# Varying a minibinder against the Clp protease proteolytic subunit

The target is the ATP-dependent Clp protease proteolytic subunit from Deinococcus peraridilitoris.

Target sequence: MPGEGHARSVVLSGPLDHFCASDAAAHLLALDLDDPISPIEVLVGTPVGSVRAALALGDVLCEISAPTLTVGLGSLGLPGALVLVTGRRRRALEHCQIDLFFTSGSSWCDASTPVTVQANEAVLLRESVLLTLLKRTRLSQAELFRRLRVPQPMSAQEAWSSGLIDEVQRR

Starting binder: MKLSGEFSEEELEALYELIDRVFDYFGESDLPPEEIFSKALKVIIAVLEEAEDFKNPEEILELADEFIEEA

Backbone model:
Amino acid sequence: MPGEGHARSVVLSGPLDHFCASDAAAHLLALDLDDPISPIEVLVGTPVGSVRAALALGDVLCEISAPTLTVGLGSLGLPGALVLVTGRRRRALEHCQIDLFFTSGSSWCDASTPVTVQANEAVLLRESVLLTLLKRTRLSQAELFRRLRVPQPMSAQEAWSSGLIDEVQRR
Amino acid sequence: MKLSGEFSEEELEALYELIDRVFDYFGESDLPPEEIFSKALKVIIAVLEEAEDFKNPEEILELADEFIEEA
Repeated sequence: MPGEGHARSVVLSGPLDHFCASDAAAHLLALDLDDPISPIEVLVGTPVGSVRAALALGDVLCEISAPTLTVGLGSLGLPGALVLVTGRRRRALEHCQIDLFFTSGSSWCDASTPVTVQANEAVLLRESVLLTLLKRTRLSQAELFRRLRVPQPMSAQEAWSSGLIDEVQRR
Repeated sequence: MKLSGEFSEEELEALYELIDRVFDYFGESDLPPEEIFSKALKVIIAVLEEAEDFKNPEEILELADEFIEEA
């Protein structure tokens, strides 16, 4: 009997766009349906991406039954960081760097949507990001506003002390 | 009230600067997050409804400062 489990892992590399997030979500849901008890590992190495896509993927991570371990590697921007902090257990490799800088751009669309509706959506997106980080880290509100406004890379050790991760993974 | 339409790069830049200015102001406060976002949204909406166009970032930011004072 092949009783050995294969690694239950999902790898996020390259830009975390809606396609990447949808593909990862489908993979996570399939793994969870197959075995809702054994842990799933999510490797996050995404320096750029869509905040909306990251929040959507984070919602899926919170809804599945299987325990999740998120592992940061390389350079993570805000979208990757948002996925990282949704893990029930969280690690970052020793040389991982994380930057919470928020760009407010790219959600504006066509002429049929009133600008006031688009502004409301942009504000709500910022709110979702701040509330997620306040809930899931030990960063203060003031520190989060600063890190969201200005690029300020964090080492894996700083991420640990700030409560973004539970452990720095050394080799 | 502003009409729907394709936004030029200048108009989008002005809107992003407006958002950043309003959050810089309220983000430095001791207010709870839900109050910050409620006040910020009111200011942003008021500016968007009052502004004649979105091509002059300086005018947009001056309106923001006025509405911030009222909030």

All structures and binding outcomes here are computational predictions, not measurements.

## L3Y, L15F and L48I

The binder is altered by L3Y, L15F and L48I, and its predicted grip tightens. In the N-terminal loop, Y3 reaches target V115, where leucine had no steady contact. On helix 1, F15 trades V115 for target Q118 and A119, while I48 on helix 2 keeps V115 but loses T116. The aromatic rings may cover this helix more fully, though no substitution can be credited alone. This variant becomes the reference.

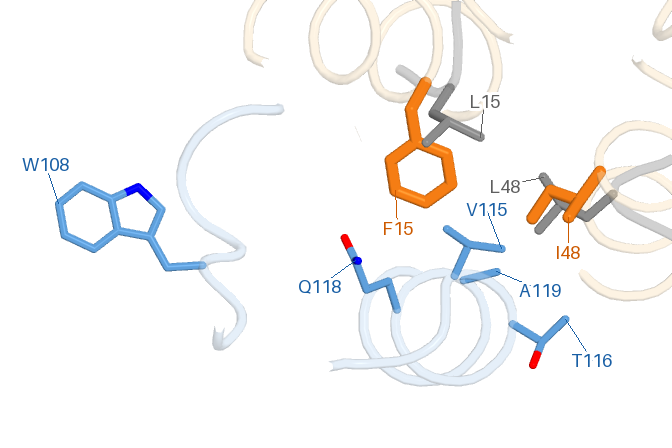
L48I and L15F near target V115, T116, Q118 and A119, with old side chains gray, new ones orange and target residues blue. In every panel, a dashed line is a polar contact in that particular model; the text counts only contacts that most of the models share.

## E6L, G27M and I36T

E6L, G27M and I36T together likely make a poorer binder than the reference. Binder residue 6 shifts from target A111 to S112 and T113, and M27 presses against target F145, which glycine only grazed. The smaller, polar T36 loses isoleucine's contact with that ring, one plausible cost among the three changes.

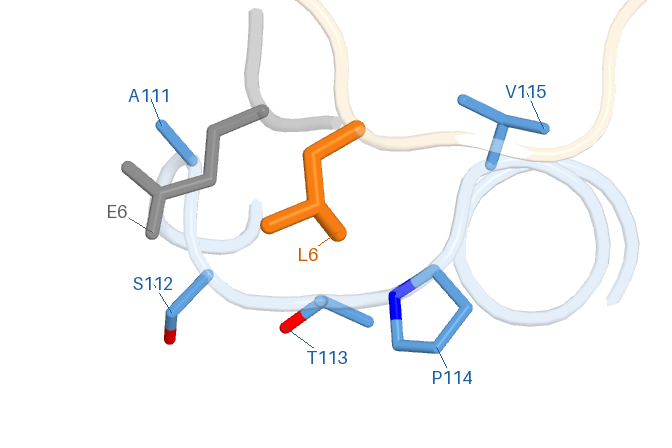
E6L beside the target loop from A111 to P114.

## L41G

My guess is that L41G leaves binding about unchanged. Leucine on binder helix 2 rests against target A119 and V123, whereas glycine merely brushes V123. That packing seems to contribute little, and the reference stays.

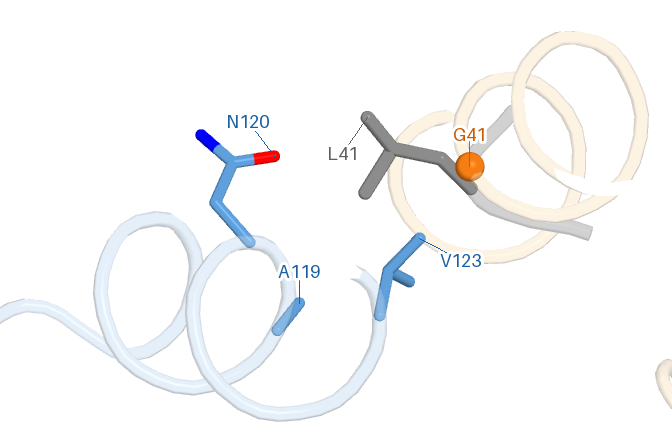
L41G with target A119, N120 and V123.

## Y16R

Predicted binding by the Y16R variant trails that of the reference. Tyrosine on binder helix 1 lies against target S104 and G105, but arginine cannot be placed reliably. A flat ring probably suits this exposed stretch of backbone better than a flexible, charged chain.

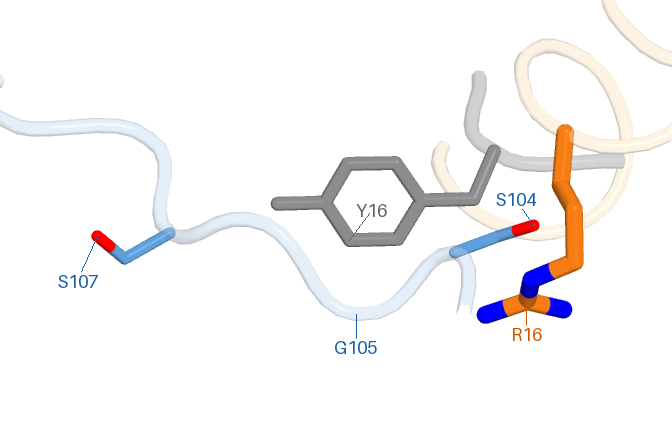
Y16R near target S104, G105 and S107.

## L41I

The sequence containing L41I is expected to bind about as tightly as the reference. Isoleucine keeps leucine's contacts with target A119 and V123 and adds N120. With glycine also tolerated, side-chain size appears to matter little here. Leucine is retained.

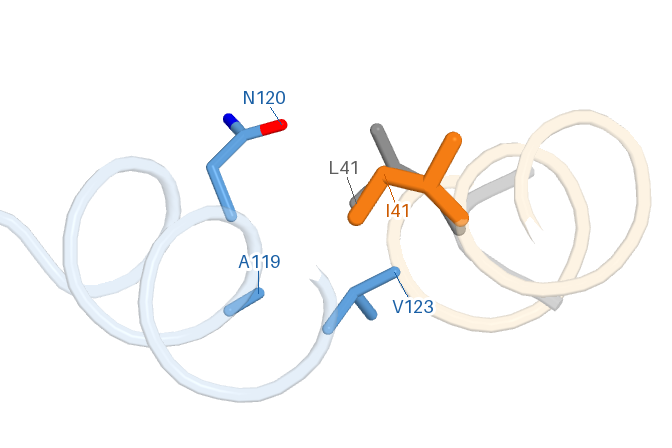
L41I with target A119, N120 and V123.

## F15A, I19V and F23K

With F15A, I19V and F23K, the binder's predicted grip loosens greatly. In the reference, F15 meets target Q118 and A119, I19 meets R126, and F23 covers V123 and R126. The variant has no dependable docked structure. It strips nonpolar surface from helix 1 and brings a positive charge near target R126, and either could contribute.

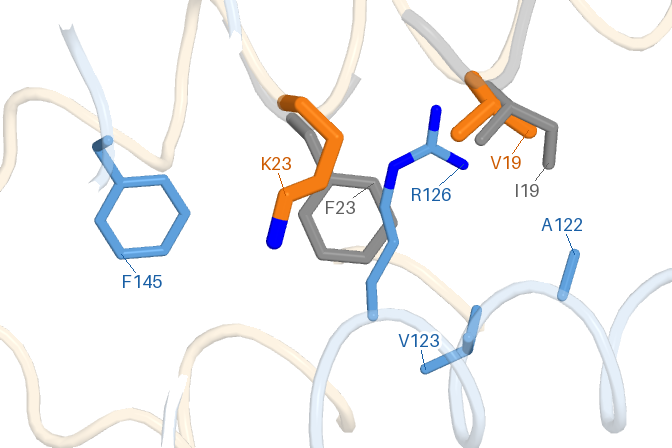
F23K and I19V overlaid on the earlier design's pose, near target V123, R126 and F145.

## G5I, F15L and I36F

G5I, F15L and I36F likely give a weaker binder than the reference. I5 loses glycine's faint contact with target V115, while L15 still meets Q118 and A119 and F36 still meets F145. Elsewhere, binder Y3 leaves target V115, D20 loses a hydrogen bond to target S104, and F37 leaves target V123. These scattered losses suggest a poorer overall fit, with no single cause identifiable.

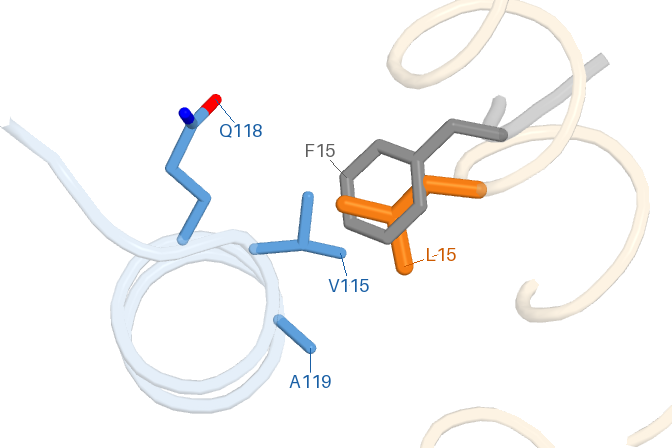
F15L with target V115, Q118 and A119.

## A40G

I expect A40G to strengthen binding. Neither alanine nor glycine at this helix 2 position touches the target steadily, but nearby binder F37 gains contact with target F145. Removing the methyl group may let the helix settle differently, an indirect effect that the contacts cannot establish. This variant becomes the reference.

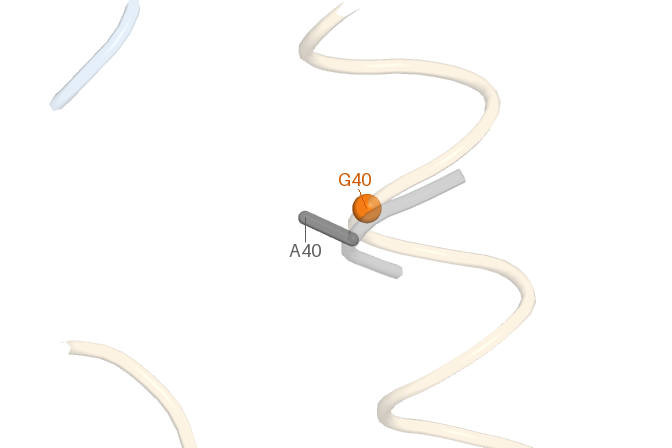
A40G, with no target residue close enough to be drawn.

## L12A, F23R and E34N

Predicted binding by the L12A, F23R and E34N variant falls far behind the reference. Binder L12 and E34 only skim target Q118 and E127, respectively, whereas F23 sits against V123 and R126. The new complex is too uncertain to interpret. As with F23K, a positive side chain replaces a ring beside the target's arginine, making position 23 a suspect, though neither variant isolates it.

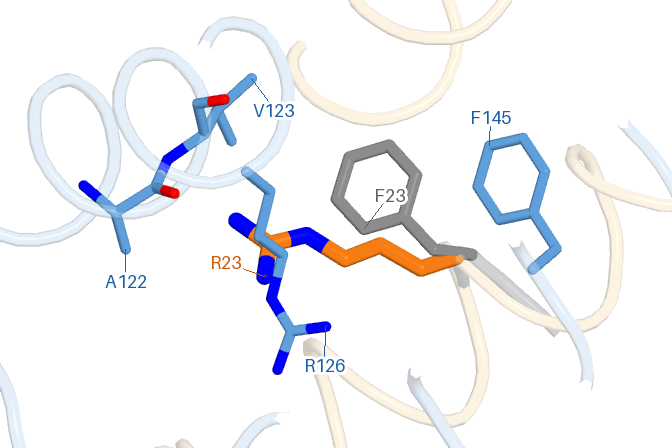
F23R overlaid on the earlier design's pose, near target V123, R126 and F145.

## P33V, E34L and L41Q

The sequence containing P33V, E34L and L41Q is predicted to bind far more loosely. Binder P33 nestles against target L130, L131 and Q141, E34 grazes E127, and L41 meets N120 and V123. No reliable arrangement emerges for their replacements. Proline may both start helix 2 and fit the target's leucines, but its loss cannot be separated from the other changes.

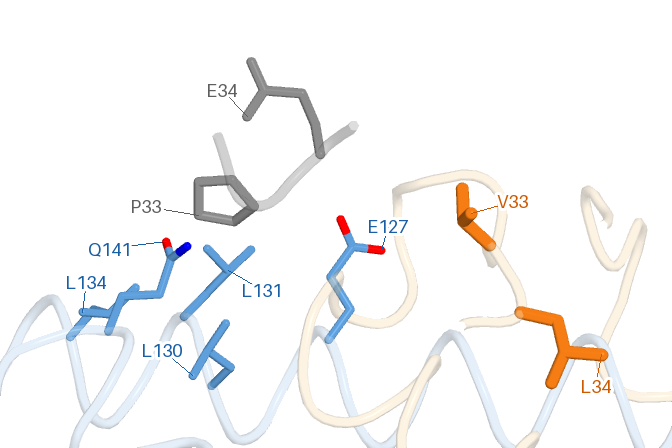
P33V and E34L overlaid on the earlier design's pose, near target E127, L130, L131 and Q141.

## G5E, F37D and I48V

The binder receives G5E, F37D and I48V, and its modelled hold weakens sharply. Binder G5 and I48 make only light contacts, but F37 lies among target V123, R126, E127, L130 and F145. The variant cannot be docked with confidence. Aspartate would put a charge into a largely nonpolar pocket beside target E127, which could account for much of the loss.

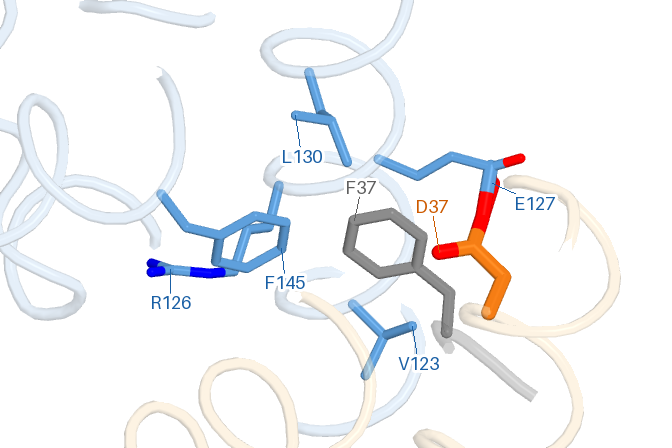
F37D among target V123, R126, E127, L130 and F145.

## F37N

F37N alone likely makes a far poorer binder than the reference. The ring's contacts with the target pocket give way to an uncertain complex. Since neutral asparagine does this by itself, the pocket seems to need nonpolar bulk, and charge is not required to explain the F37D result.

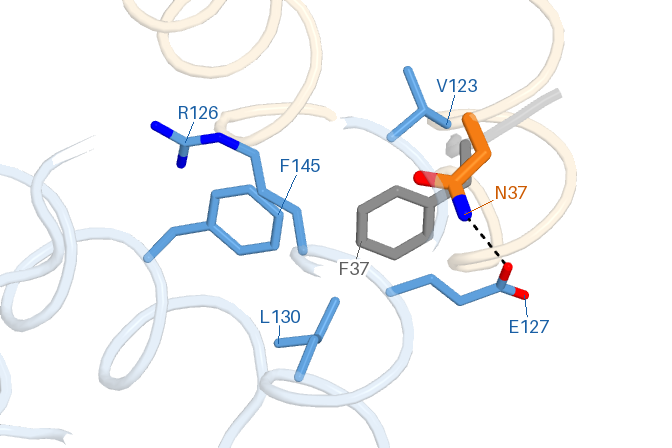
F37N among target V123, R126, E127, L130 and F145.

## G27P

My prediction is that G27P weakens binding. Proline makes fuller contact with target F145 than glycine does, and binder L41 gains target A119, but binder D20 loses its packing against target R149. Proline lacks a backbone hydrogen-bond donor and may distort the end of helix 1.

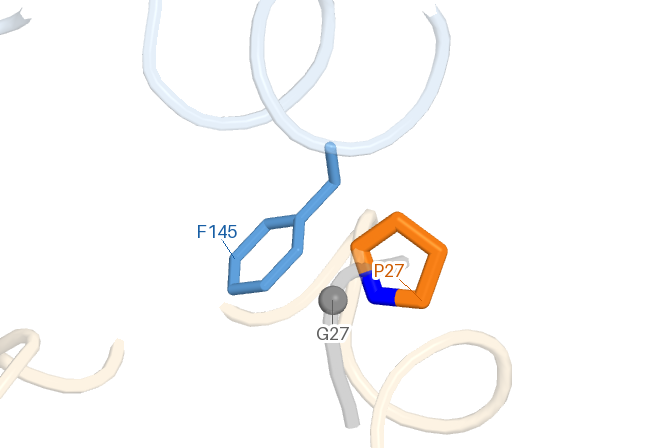
G27P beside target F145.

## F7V

Computed binding by the F7V variant resembles that of the reference. Phenylalanine in the binder's loop touches target V115, while valine touches W108 instead. One nonpolar contact may compensate for the other. F7 is kept.

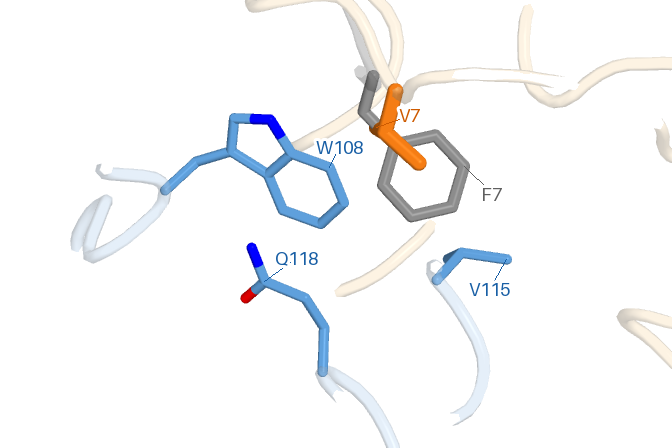
F7V near target W108, V115 and Q118.

## G27N

The sequence containing G27N is expected to bind much more loosely. Asparagine presses on target F145 and the binder shifts, with Y16 leaving target G105 and F37 leaving target V123. Methionine, proline and asparagine all add contact here, yet each appears in a variant predicted to be weaker. Glycine probably allows a close approach that side chains obstruct.

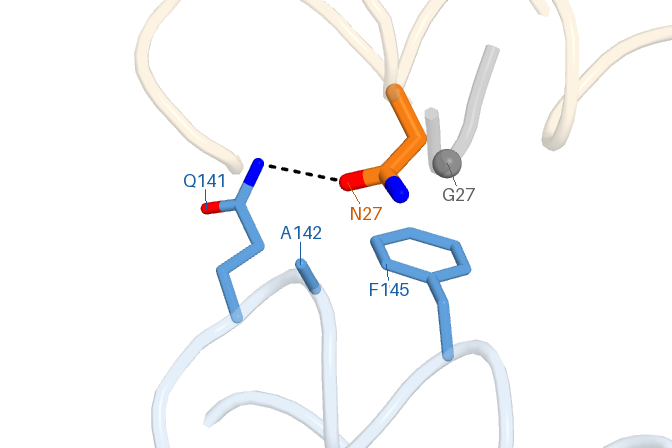
G27N near target Q141, A142 and F145.

## S4L

The binder is altered by S4L, and its predicted grip tightens greatly. Serine had no steady contact, whereas leucine tucks against target C109, T113, V115 and Q118 and forms a backbone hydrogen bond with T113. Binder M1 now meets target P114, and K2 pairs its backbone with target V115. Leucine seems to anchor the N-terminus like a short strand, outweighing the contacts that binder E6 and D20 lose with target A111 and R149. This variant becomes the reference.

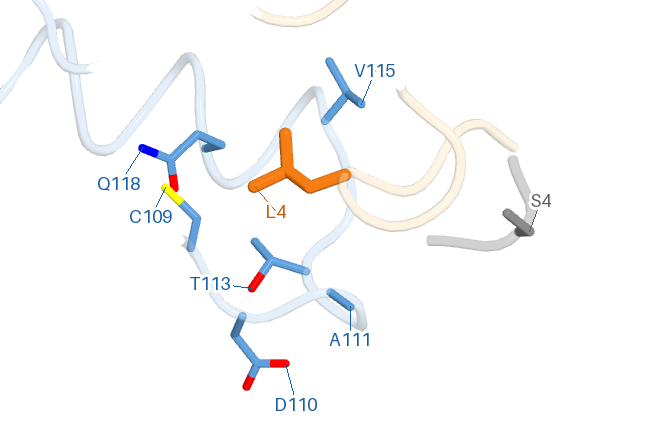
S4L near target C109, T113, V115 and Q118, with the old binder overlaid on the new pose.

## Y3L

Y3L in the binder is likely on par with the reference. Both side chains lie against target S112 and P114, so an aromatic ring seems unnecessary in this arrangement. Y3 stays.

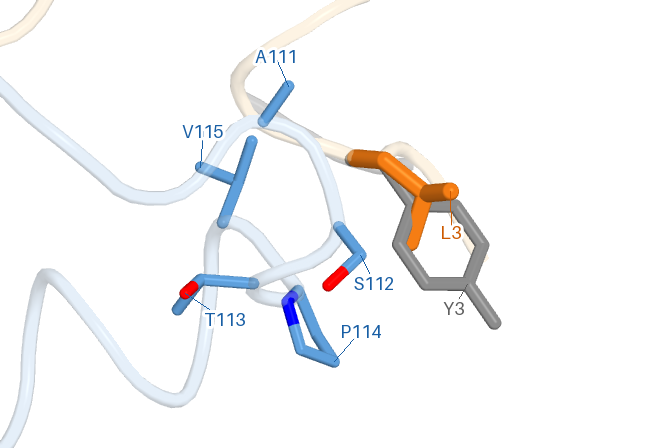
Y3L beside target S112, T113 and P114.

## What the target wants from a binder

The best design carries L3Y, S4L, L15F, A40G and L48I, and is predicted to bind far better than the starting sequence.

Final binder: MKYLGEFSEEELEAFYELIDRVFDYFGESDLPPEEIFSKGLKVIIAVIEEAEDFKNPEEILELADEFIEEA

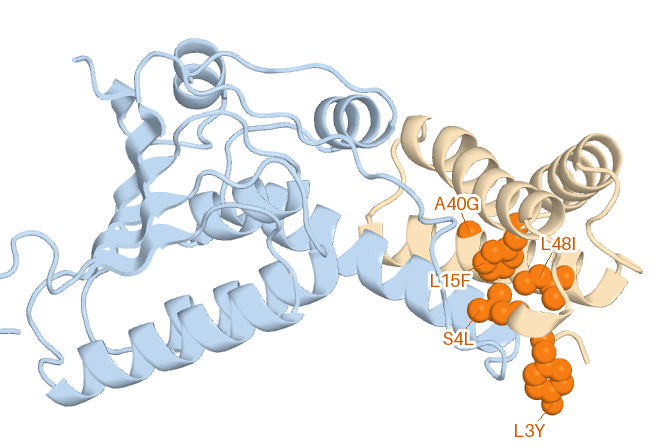
The final complex, with the target pale blue, the binder pale orange and side chains that differ from the start as orange spheres.

The predictions favor leucine at binder position 4, anchoring an N-terminus that hydrogen-bonds along the target's backbone between A111 and V115. They also favor a large nonpolar ring at 37, against target V123, R126, E127 and L130, tyrosine at 16, against target S104 and G105, and glycine at 27 and 40.

Binder F15, I19, F23, P33 and I36 supply further nonpolar packing and look worth keeping, although they were changed only in combinations. The modelled salt bridges from binder D20 to target R126, and from D24 and E28 to target R149, suggest keeping those acids, which were never varied. Positions 3, 7 and 41 tolerate the nonpolar alternatives tried singly.

The predictions disfavor small polar residues at 37, arginine at 16, added bulk at 27 and, less certainly, positive charge at 23.